Q: What surface of the target does this minibinder cover?

A: It covers strands and nearby loops and short helices on the chemotaxis protein CheW from Haladaptataceae, where hydrophobic and acidic side chains mingle. All structures and binding effects here are computed and would need experiments to confirm them.

Q: The target sequence is: MLVFRLEDKQYCIDIAHIDEIVDRHELTKLPDSKPHVEGVMDLRGTTTTIVNPKTVLGLSGSGTGNRVIVFETEDERSIGWVIDEVNQVISLDDVEVDESVESQSVHGVIRQDGEFIIWVKPSAINV

The starting binder is: SISREEAKKKIEEYAERLKELGVKYSDDMFDALMDLAENNDPDAVMELATRLFGRKLERAAKAN

The two are predicted to dock like this:
């Protein structure tokens, strides 16, 4: 599980979803793009669509971060999330997961070191 | 289990092998993994590194 930060909150995703973690490059805004699409970034000749998960998750912050998680996808689309920071890597074997809060966007919540980490579903954000 | 030093050496090995095969990788990704290796459980960091670099190595090896 890769743990990252959006605003003052921690989120995580399964490492199996991740292709690369890179610094954010200059984004090119596209006309008529969906609200959650920040733009496109060139990554070694591949056009990567950059999503701001803050918009999809309903976070009120207006800033964008400096790190991009680029996703492994089955359909050759190149999609990435702009995030504020990569915080840590954790093993599910070492944590307790509360799945009672499962939803369309969330697998569950993890408690670690007195903090909550929200385990999100990338498929709900990469629409 | 792997030590922090072993994890860092393995990450360096992955990067060197990719360079030998002419496969491009991001310097930011290498730096991020090395930073995580200093501050996290080395087994967890090695899983991340194996996913990110190891898959690229396997693809490059099969292309030969």
């Amino acid at each position: 599980m890769l743990v990252f930060r959006l605003e003052d909150k921690q989120y995580c995703i399964d490492i199996a979803h991740i292709d690369e973690i890179v610094d954010r490059h200059e984004l090119t805004k596209l006309p008529d793009s969906k609200p959650h699409v920040e733009g496109v970034m060139d990554l070694r000749g591949t056009t990567t669509t950059i999503v701001n998960p803050k918009t999809v998750l309903g976070l009120s912050g207006s800033g964008t971060g400096n790190r991009v998680i680029v996703f492994e996808t089955e359909d050759e689309r190149s999609i990435g999330w702009v995030i504020d920071e990569v915080n840590q890597v954790i093993s599910l074997d070492d944590v307790e997961v509360d799945e009672s809060v499962e939803s369309q966007s969330v697998h569950g919540v993890i408690r670690q070191d007195g903090e909550f980490i929200i385990w999100v579903k990338p498929s709900a954000i990469n629409v | 289990s792997i030590s922090r030093e072993e994890a860092k050496k393995k990450i360096e090995e992955y990067a060197e092998r990719l360079k030998e095969l002419g496969v491009k990788y991001s310097d930011d990704m290498f730096d991020a993994l090395m930073d995580l290796a200093e501050n996290n459980d080395p087994d967890a960091v090695m899983e991340l590194a194996t996913r990110l670099f190891g898959r690229k190595l396997e693809r490059a090896a099969k292309a030969n």

Is the effect of the binder mutations Asp35→Arg + Lys56→Arg on predicted affinity positive, negative, or null?

A: Positive, so this becomes the incumbent, the best design so far and the base for further mutations. Asp35 had no stable partner, whereas Arg35 forms a salt bridge with target Glu85 and a hydrogen bond to the target's Val86 backbone, despite target Arg67 nearby. Arg56 keeps lysine's bridges to target Asp19 and Glu20 and adds a bond to the Asp19 backbone. Either mutation could be responsible.

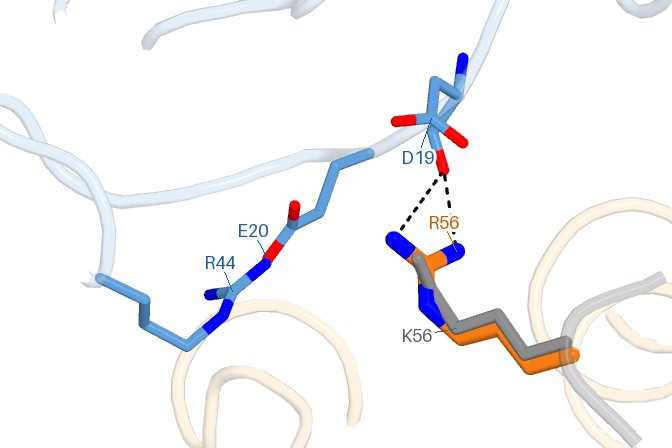
Lys56→Arg beside target Asp19, Glu20 and Arg44, with the old side chain gray, the new one orange and target residues blue. The close-ups each come from a single predicted structure, whose polar contacts are dashed; the description keeps to bonds found in a majority of the models.

Q: Can Leu48→Lys + Arg56→Lys + Arg59→Ile out-bind the incumbent?

A: No, it is predicted to fall far short, with no reliable placement on CheW. Leu48 lay against target Ile15, and both arginines paired with target Asp19. Adding charge at a hydrophobic contact while removing a salt bridge may be costly.

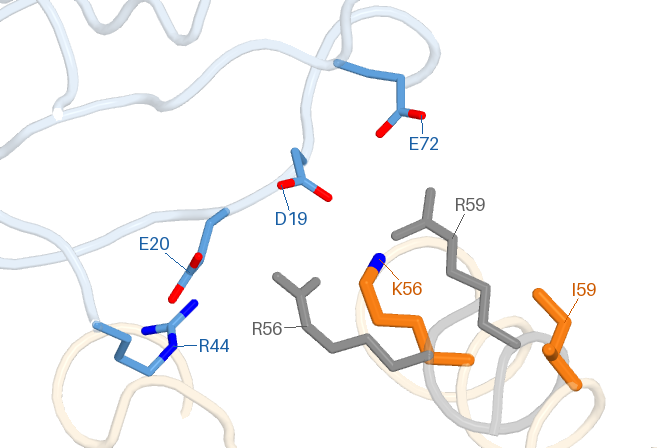
Arg56→Lys + Arg59→Ile, overlaid on the earlier pose, near target Asp19, Glu20, Arg44 and Glu72.

Q: What does Ala32→Leu + Arg51→Ile + Arg55→Tyr do to affinity?

A: It reduces predicted affinity and leaves the bound arrangement uncertain. Ala32 only grazed target Ile21, but Arg51 bonded to the target backbone at Ile15, Ala16 and Ile18, and Arg55 paired with target Glu72. Losing those polar links is a plausible cause.

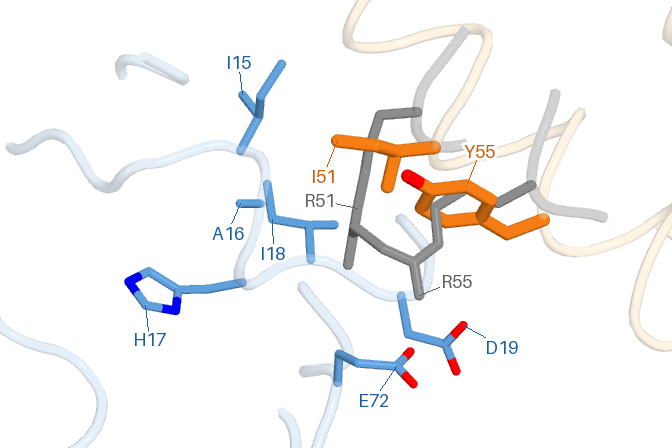
Arg51→Ile + Arg55→Tyr with target Ile15 through Asp19, and Glu72.

Q: Ser26→Asn + Asp28→Ser + Met29→Tyr: gain, loss, or wash?

A: A large predicted loss. The original residues rested on target Glu20, Val22 and Asp23, with Asp28 bonding to the Asp23 backbone. The mutations may disturb that fit, but no dependable structure shows how.

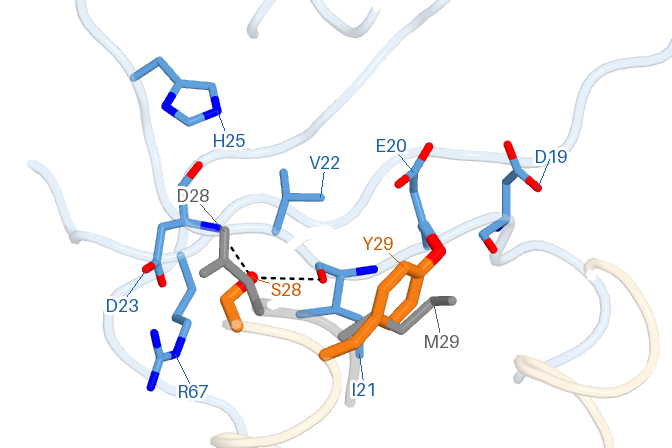
Asp28→Ser + Met29→Tyr along target Asp19 through Asp23.

Q: Is binding better after Arg35→Ala + Ala44→Leu, or not?

A: Not better; it is predicted to be about unchanged, so the incumbent stays. Ala35 gives up the links to target Glu85 and Val86, while Leu44 extends a contact with target Val89 to Ile90 and Ser91. The two effects may cancel.

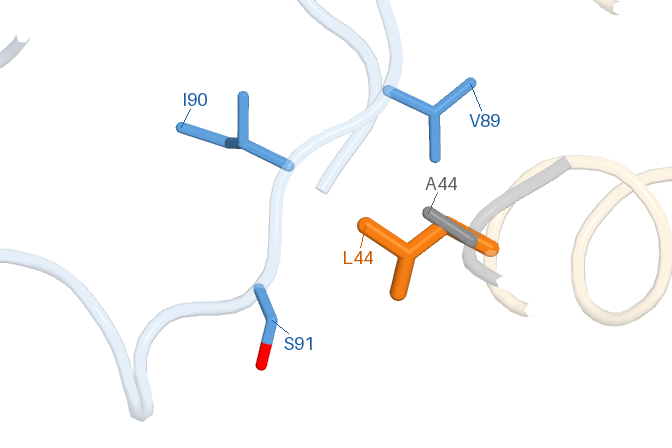
Ala44→Leu beside target Val89, Ile90 and Ser91.

Q: Would Glu47→Phe + Arg51→Asp + Arg56→Tyr hurt the binder's grip?

A: Yes, binding is expected to weaken, and the new contacts are unresolved. Glu47 touched target Ile15, and Arg56 paired with target Asp19 and Glu20. Asp51 cannot donate arginine's hydrogen bonds to the target backbone, and its charge probably suits this acidic neighborhood poorly.

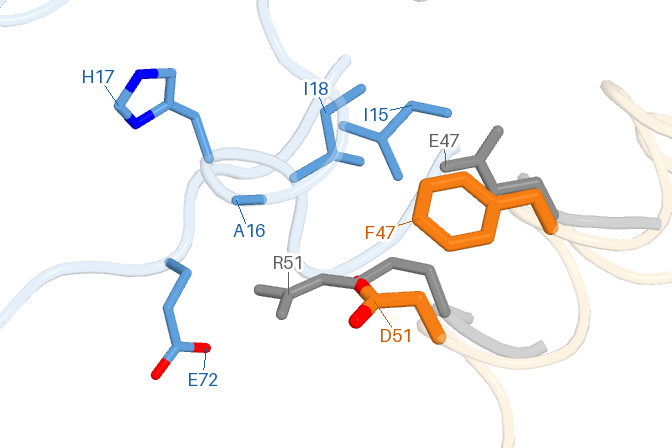
Arg51→Asp + Glu47→Phe near target Ile15, Ala16, Ile18 and Glu72.

Q: Is the effect of Arg35→Trp + Arg55→Ser positive, negative, or null?

A: Negative, by prediction. Neither replacement can keep the arginines' salt bridges to target Glu85 and Glu72, and tryptophan may be too bulky. With no trustworthy pose, that remains an inference.

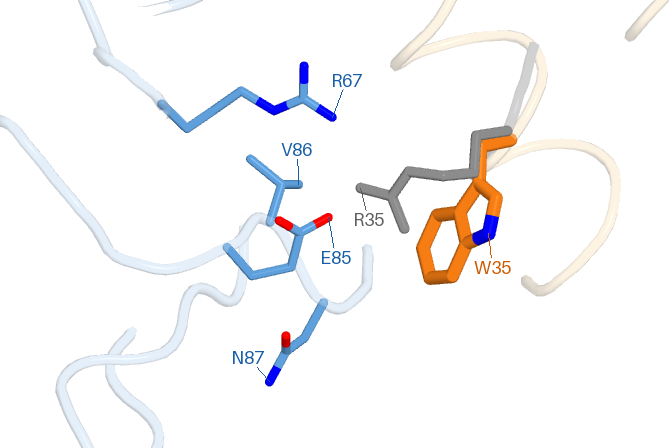
Arg35→Trp among target Arg67, Glu85, Val86 and Asn87.

Q: Can Asp28→His + Asn40→Tyr + Leu48→Tyr bind more tightly than the incumbent?

A: No, its modelled binding is much weaker, and its position is unclear. Asp28 and Asn40 bonded to the target backbone at Asp23 and Val89, and Leu48 met target Ile15. Rings may fit poorly at such close contacts.

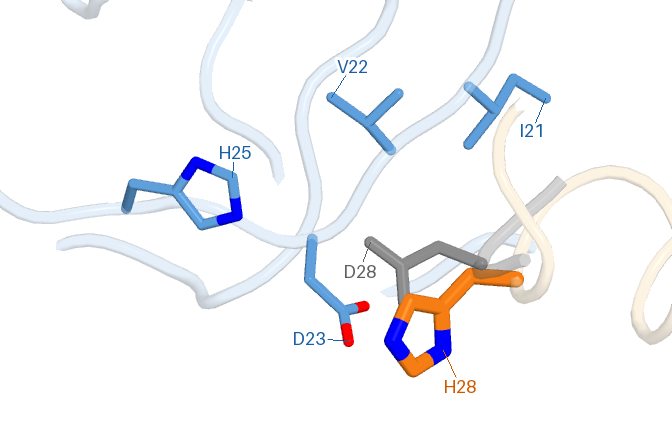
Asp28→His beside target Ile21, Val22, Asp23 and His25.

Q: What does Leu36→Ala + Arg51→Leu + Arg59→Tyr do to affinity?

A: It sharply reduces computed affinity, and no convincing complex emerges. Leu36 covered target Val86, Gln88 and Val89, which alanine is probably too small to do. The other replacements cannot supply Arg51's bonds to the target backbone or Arg59's bridge to target Asp19.

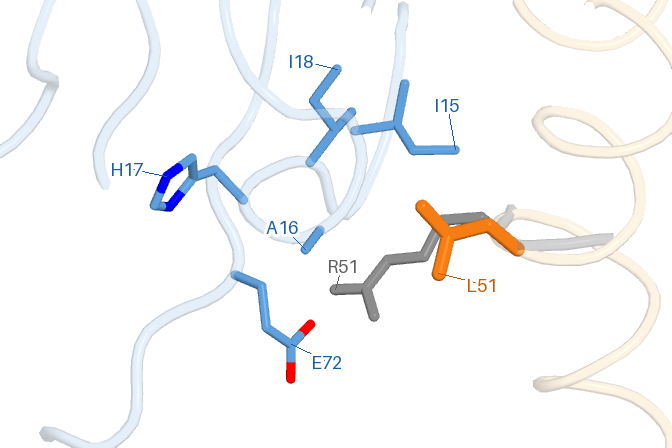
Arg51→Leu, overlaid on the earlier pose, near target Ile15, Ala16 and Ile18.

Q: A quick check on Ala32→Val + Arg51→His: gain, loss, or wash?

A: A large predicted gain, and both mutations carry forward. Where alanine just brushed target Ile21, Val32 nestles against target Ile21, Arg67 and Val86, apparently filling spare room. His51 keeps hydrogen bonds to the target backbone at Ile15 and Ile18, loses the one at Ala16, and rests against Ile15 and Ala16. A compact donor seems to suffice, though the credit cannot be divided.

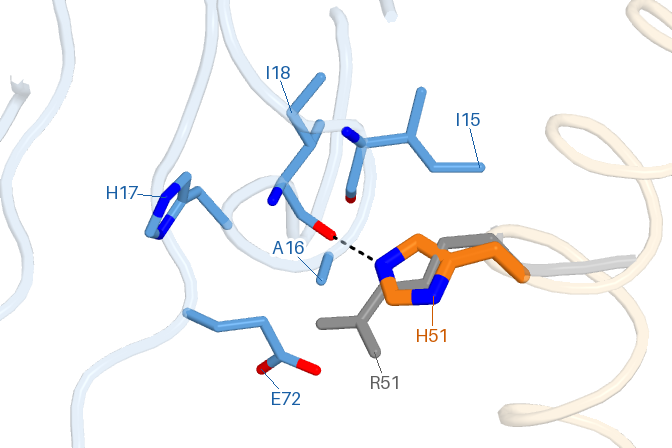
Arg51→His with target Ile15 through Ile18, and Glu72.

Q: Is binding better after Lys8→Ile + Leu33→Asn + Leu52→Ile?

A: No, it is predicted to be worse. Leu52 pressed on target Ile18, while Ile52 only skims Ile18, Asp19 and Ile21. Binder positions 8 and 33 make no lasting target contact before or after, so any effect there may come through the fold.

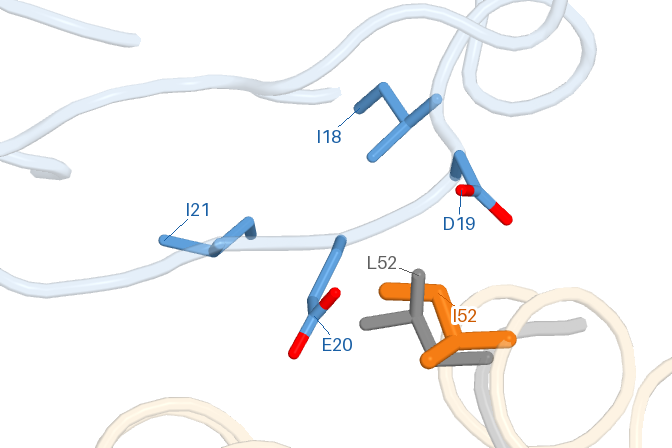
Leu52→Ile facing target Ile18 through Ile21.

Q: Would Asn40→Gln + Glu47→Gly + Leu52→Phe loosen the grip?

A: Yes, modelled binding weakens. Phe52 spreads across target Ile18 through Ile21, but the longer Gln40 loses asparagine's bond to the target's Val89 backbone. Gly47 nearly loses touch with target Ile15 and may also destabilize its own helix.

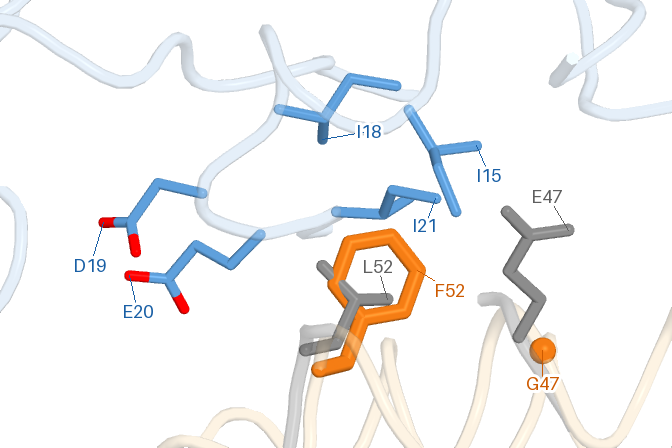
Leu52→Phe + Glu47→Gly near target Ile15 and Ile18 through Ile21.

Q: Is Lys24→Glu + Asn39→Thr + Ala44→Asn + Arg56→Gln positive, negative, or null for affinity?

A: Positive in the prediction, making it the incumbent. Gln56 gives up the bridges to target Asp19 and Glu20 but keeps the Asp19 backbone bond. It and Glu24 both remove positive charge near target Arg44, perhaps easing repulsion, although position 24 still hardly reaches it. Asn44 meets target Val89 and Ile90 as alanine did, and position 39 stays off the interface.

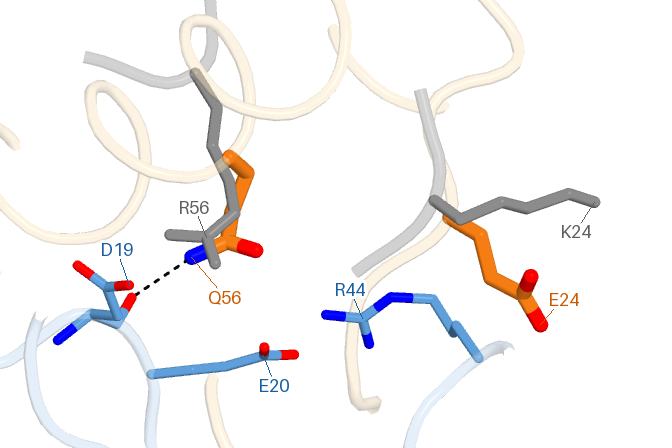
Arg56→Gln + Lys24→Glu around target Asp19, Glu20 and Arg44.

Q: Can Glu47→Ala + Leu52→Ile out-bind that design?

A: No, it is expected to fall short. Ala47 retains little of glutamate's contact with target Ile15. Ile52 still meets target Ile18 and Ile21, but binder Ser26 and Met29 lose backbone hydrogen bonds to target Glu20 and Ile21, suggesting a shift in seating.

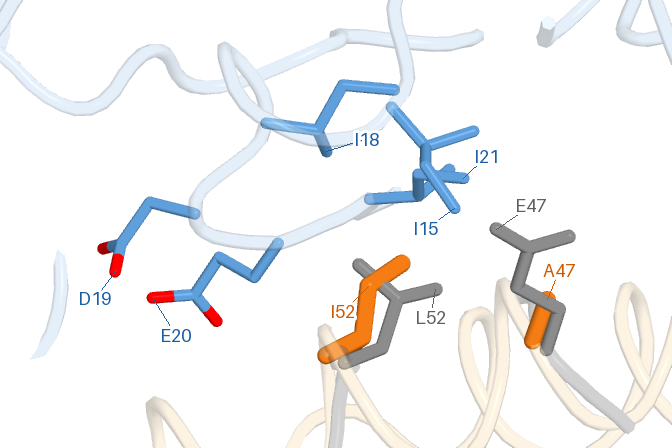
Leu52→Ile + Glu47→Ala beside target Ile15, Ile18 and Ile21.

Q: What does Lys9→Arg + Ser26→Ile + Gln56→Gly do to affinity?

A: It raises predicted affinity, and all three are kept. The mutated residues' contacts don't explain why: position 9 has none, Ile26 drops serine's with target Glu20 and Val22, and Gly56 drops glutamine's with target Asp19 and Glu20. Binder Tyr25, however, now settles onto target Val22, His25 and Leu43, which may outweigh those losses.

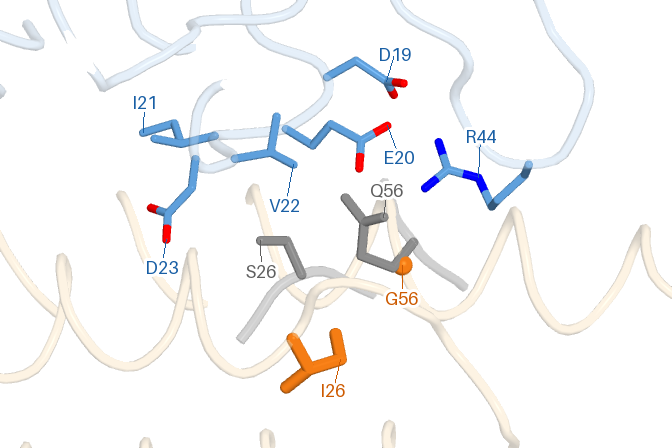
Ser26→Ile + Gln56→Gly near target Asp19 through Asp23, and Arg44.

Q: Ala7→Leu + Asp27→Glu + Leu52→Ile + Gly56→Arg: gain, loss, or wash?

A: A predicted loss. Arg56 restores bridges to target Asp19 and Glu20 but sits near target Arg44, and Ile52 trades target Glu20 for Ile18. Binder Tyr25 also leaves target Val22, which may contribute. Positions 7 and 27 remain without steady target partners.

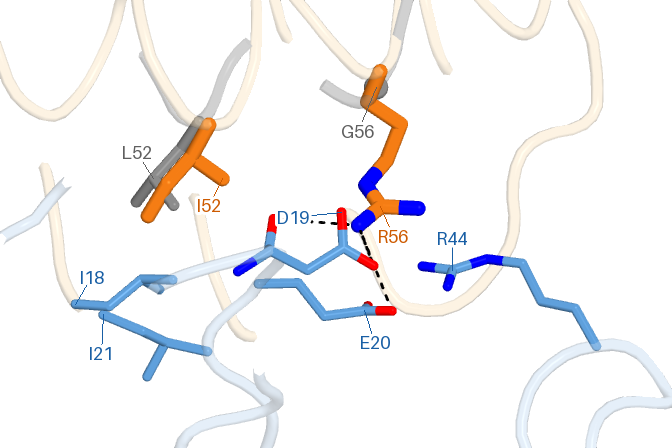
Leu52→Ile + Gly56→Arg with target Ile18 through Ile21, and Arg44.

Q: Is binding better after Glu24→Asp + Asn44→Ile + Leu48→Ile + Arg59→Trp, or not?

A: It is predicted to be far worse. The shorter Asp24 loses target Arg44, while Trp59 leans on that residue and forfeits salt bridges to target Asp19 and Glu20. Ile44 adds target Ser91, and Ile48 exchanges target Leu2 for Val89. Binder Tyr25 slips off target His25 and Leu43, so several losses probably combine.

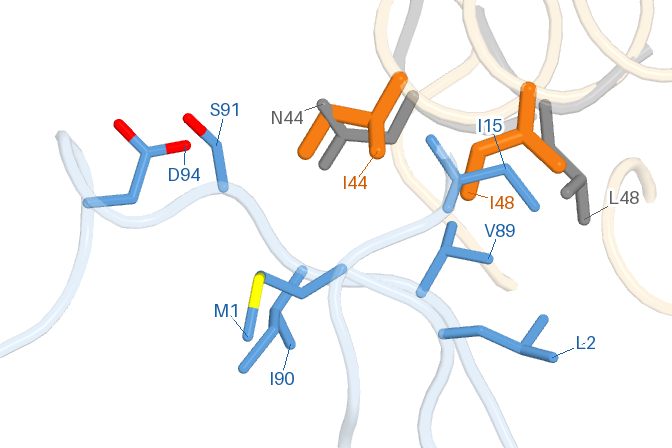
Asn44→Ile + Leu48→Ile among target Leu2, Ile15 and Val89 through Ser91.

Q: Which design comes out best overall?

A: The incumbent, predicted to bind far better than the start, with a confidently modelled interface. It carries Lys9→Arg + Lys24→Glu + Ser26→Ile + Ala32→Val + Asp35→Arg + Asn39→Thr + Ala44→Asn + Arg51→His + Lys56→Gly.

Its sequence is: SISREEAKRKIEEYAERLKELGVEYIDDMFDVLMRLAETNDPDNVMELATHLFGRGLERAAKAN

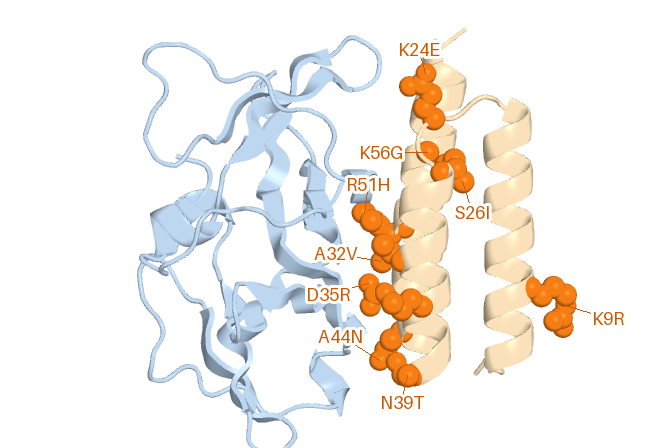
The final complex, with the target pale blue, the binder pale orange and side chains that differ from the start as orange spheres.

Q: What does this target want from a binder?

A: With the caution that mutations came in groups, the predictions favor fitted hydrophobic contacts: binder Val32 and Leu36 on target Val86, Leu48 on target Leu2 and Ile15, Leu52 on target Ile21, and Tyr25 on target Val22 and Leu43. They favor hydrogen bonds to the target backbone from binder Asp28, Arg35, Asn40 and His51. Arginines at binder positions 35, 55 and 59 complement target Glu85, Glu72, Asp19 and Glu20, while position 56, near target Arg44, needs no positive charge.

They disfavor variants with isoleucine at binder position 52, aliphatic or acidic residues at 51, very small ones at 47, or replacements for Asp28, Asn40, Leu48, Arg55 or Arg59.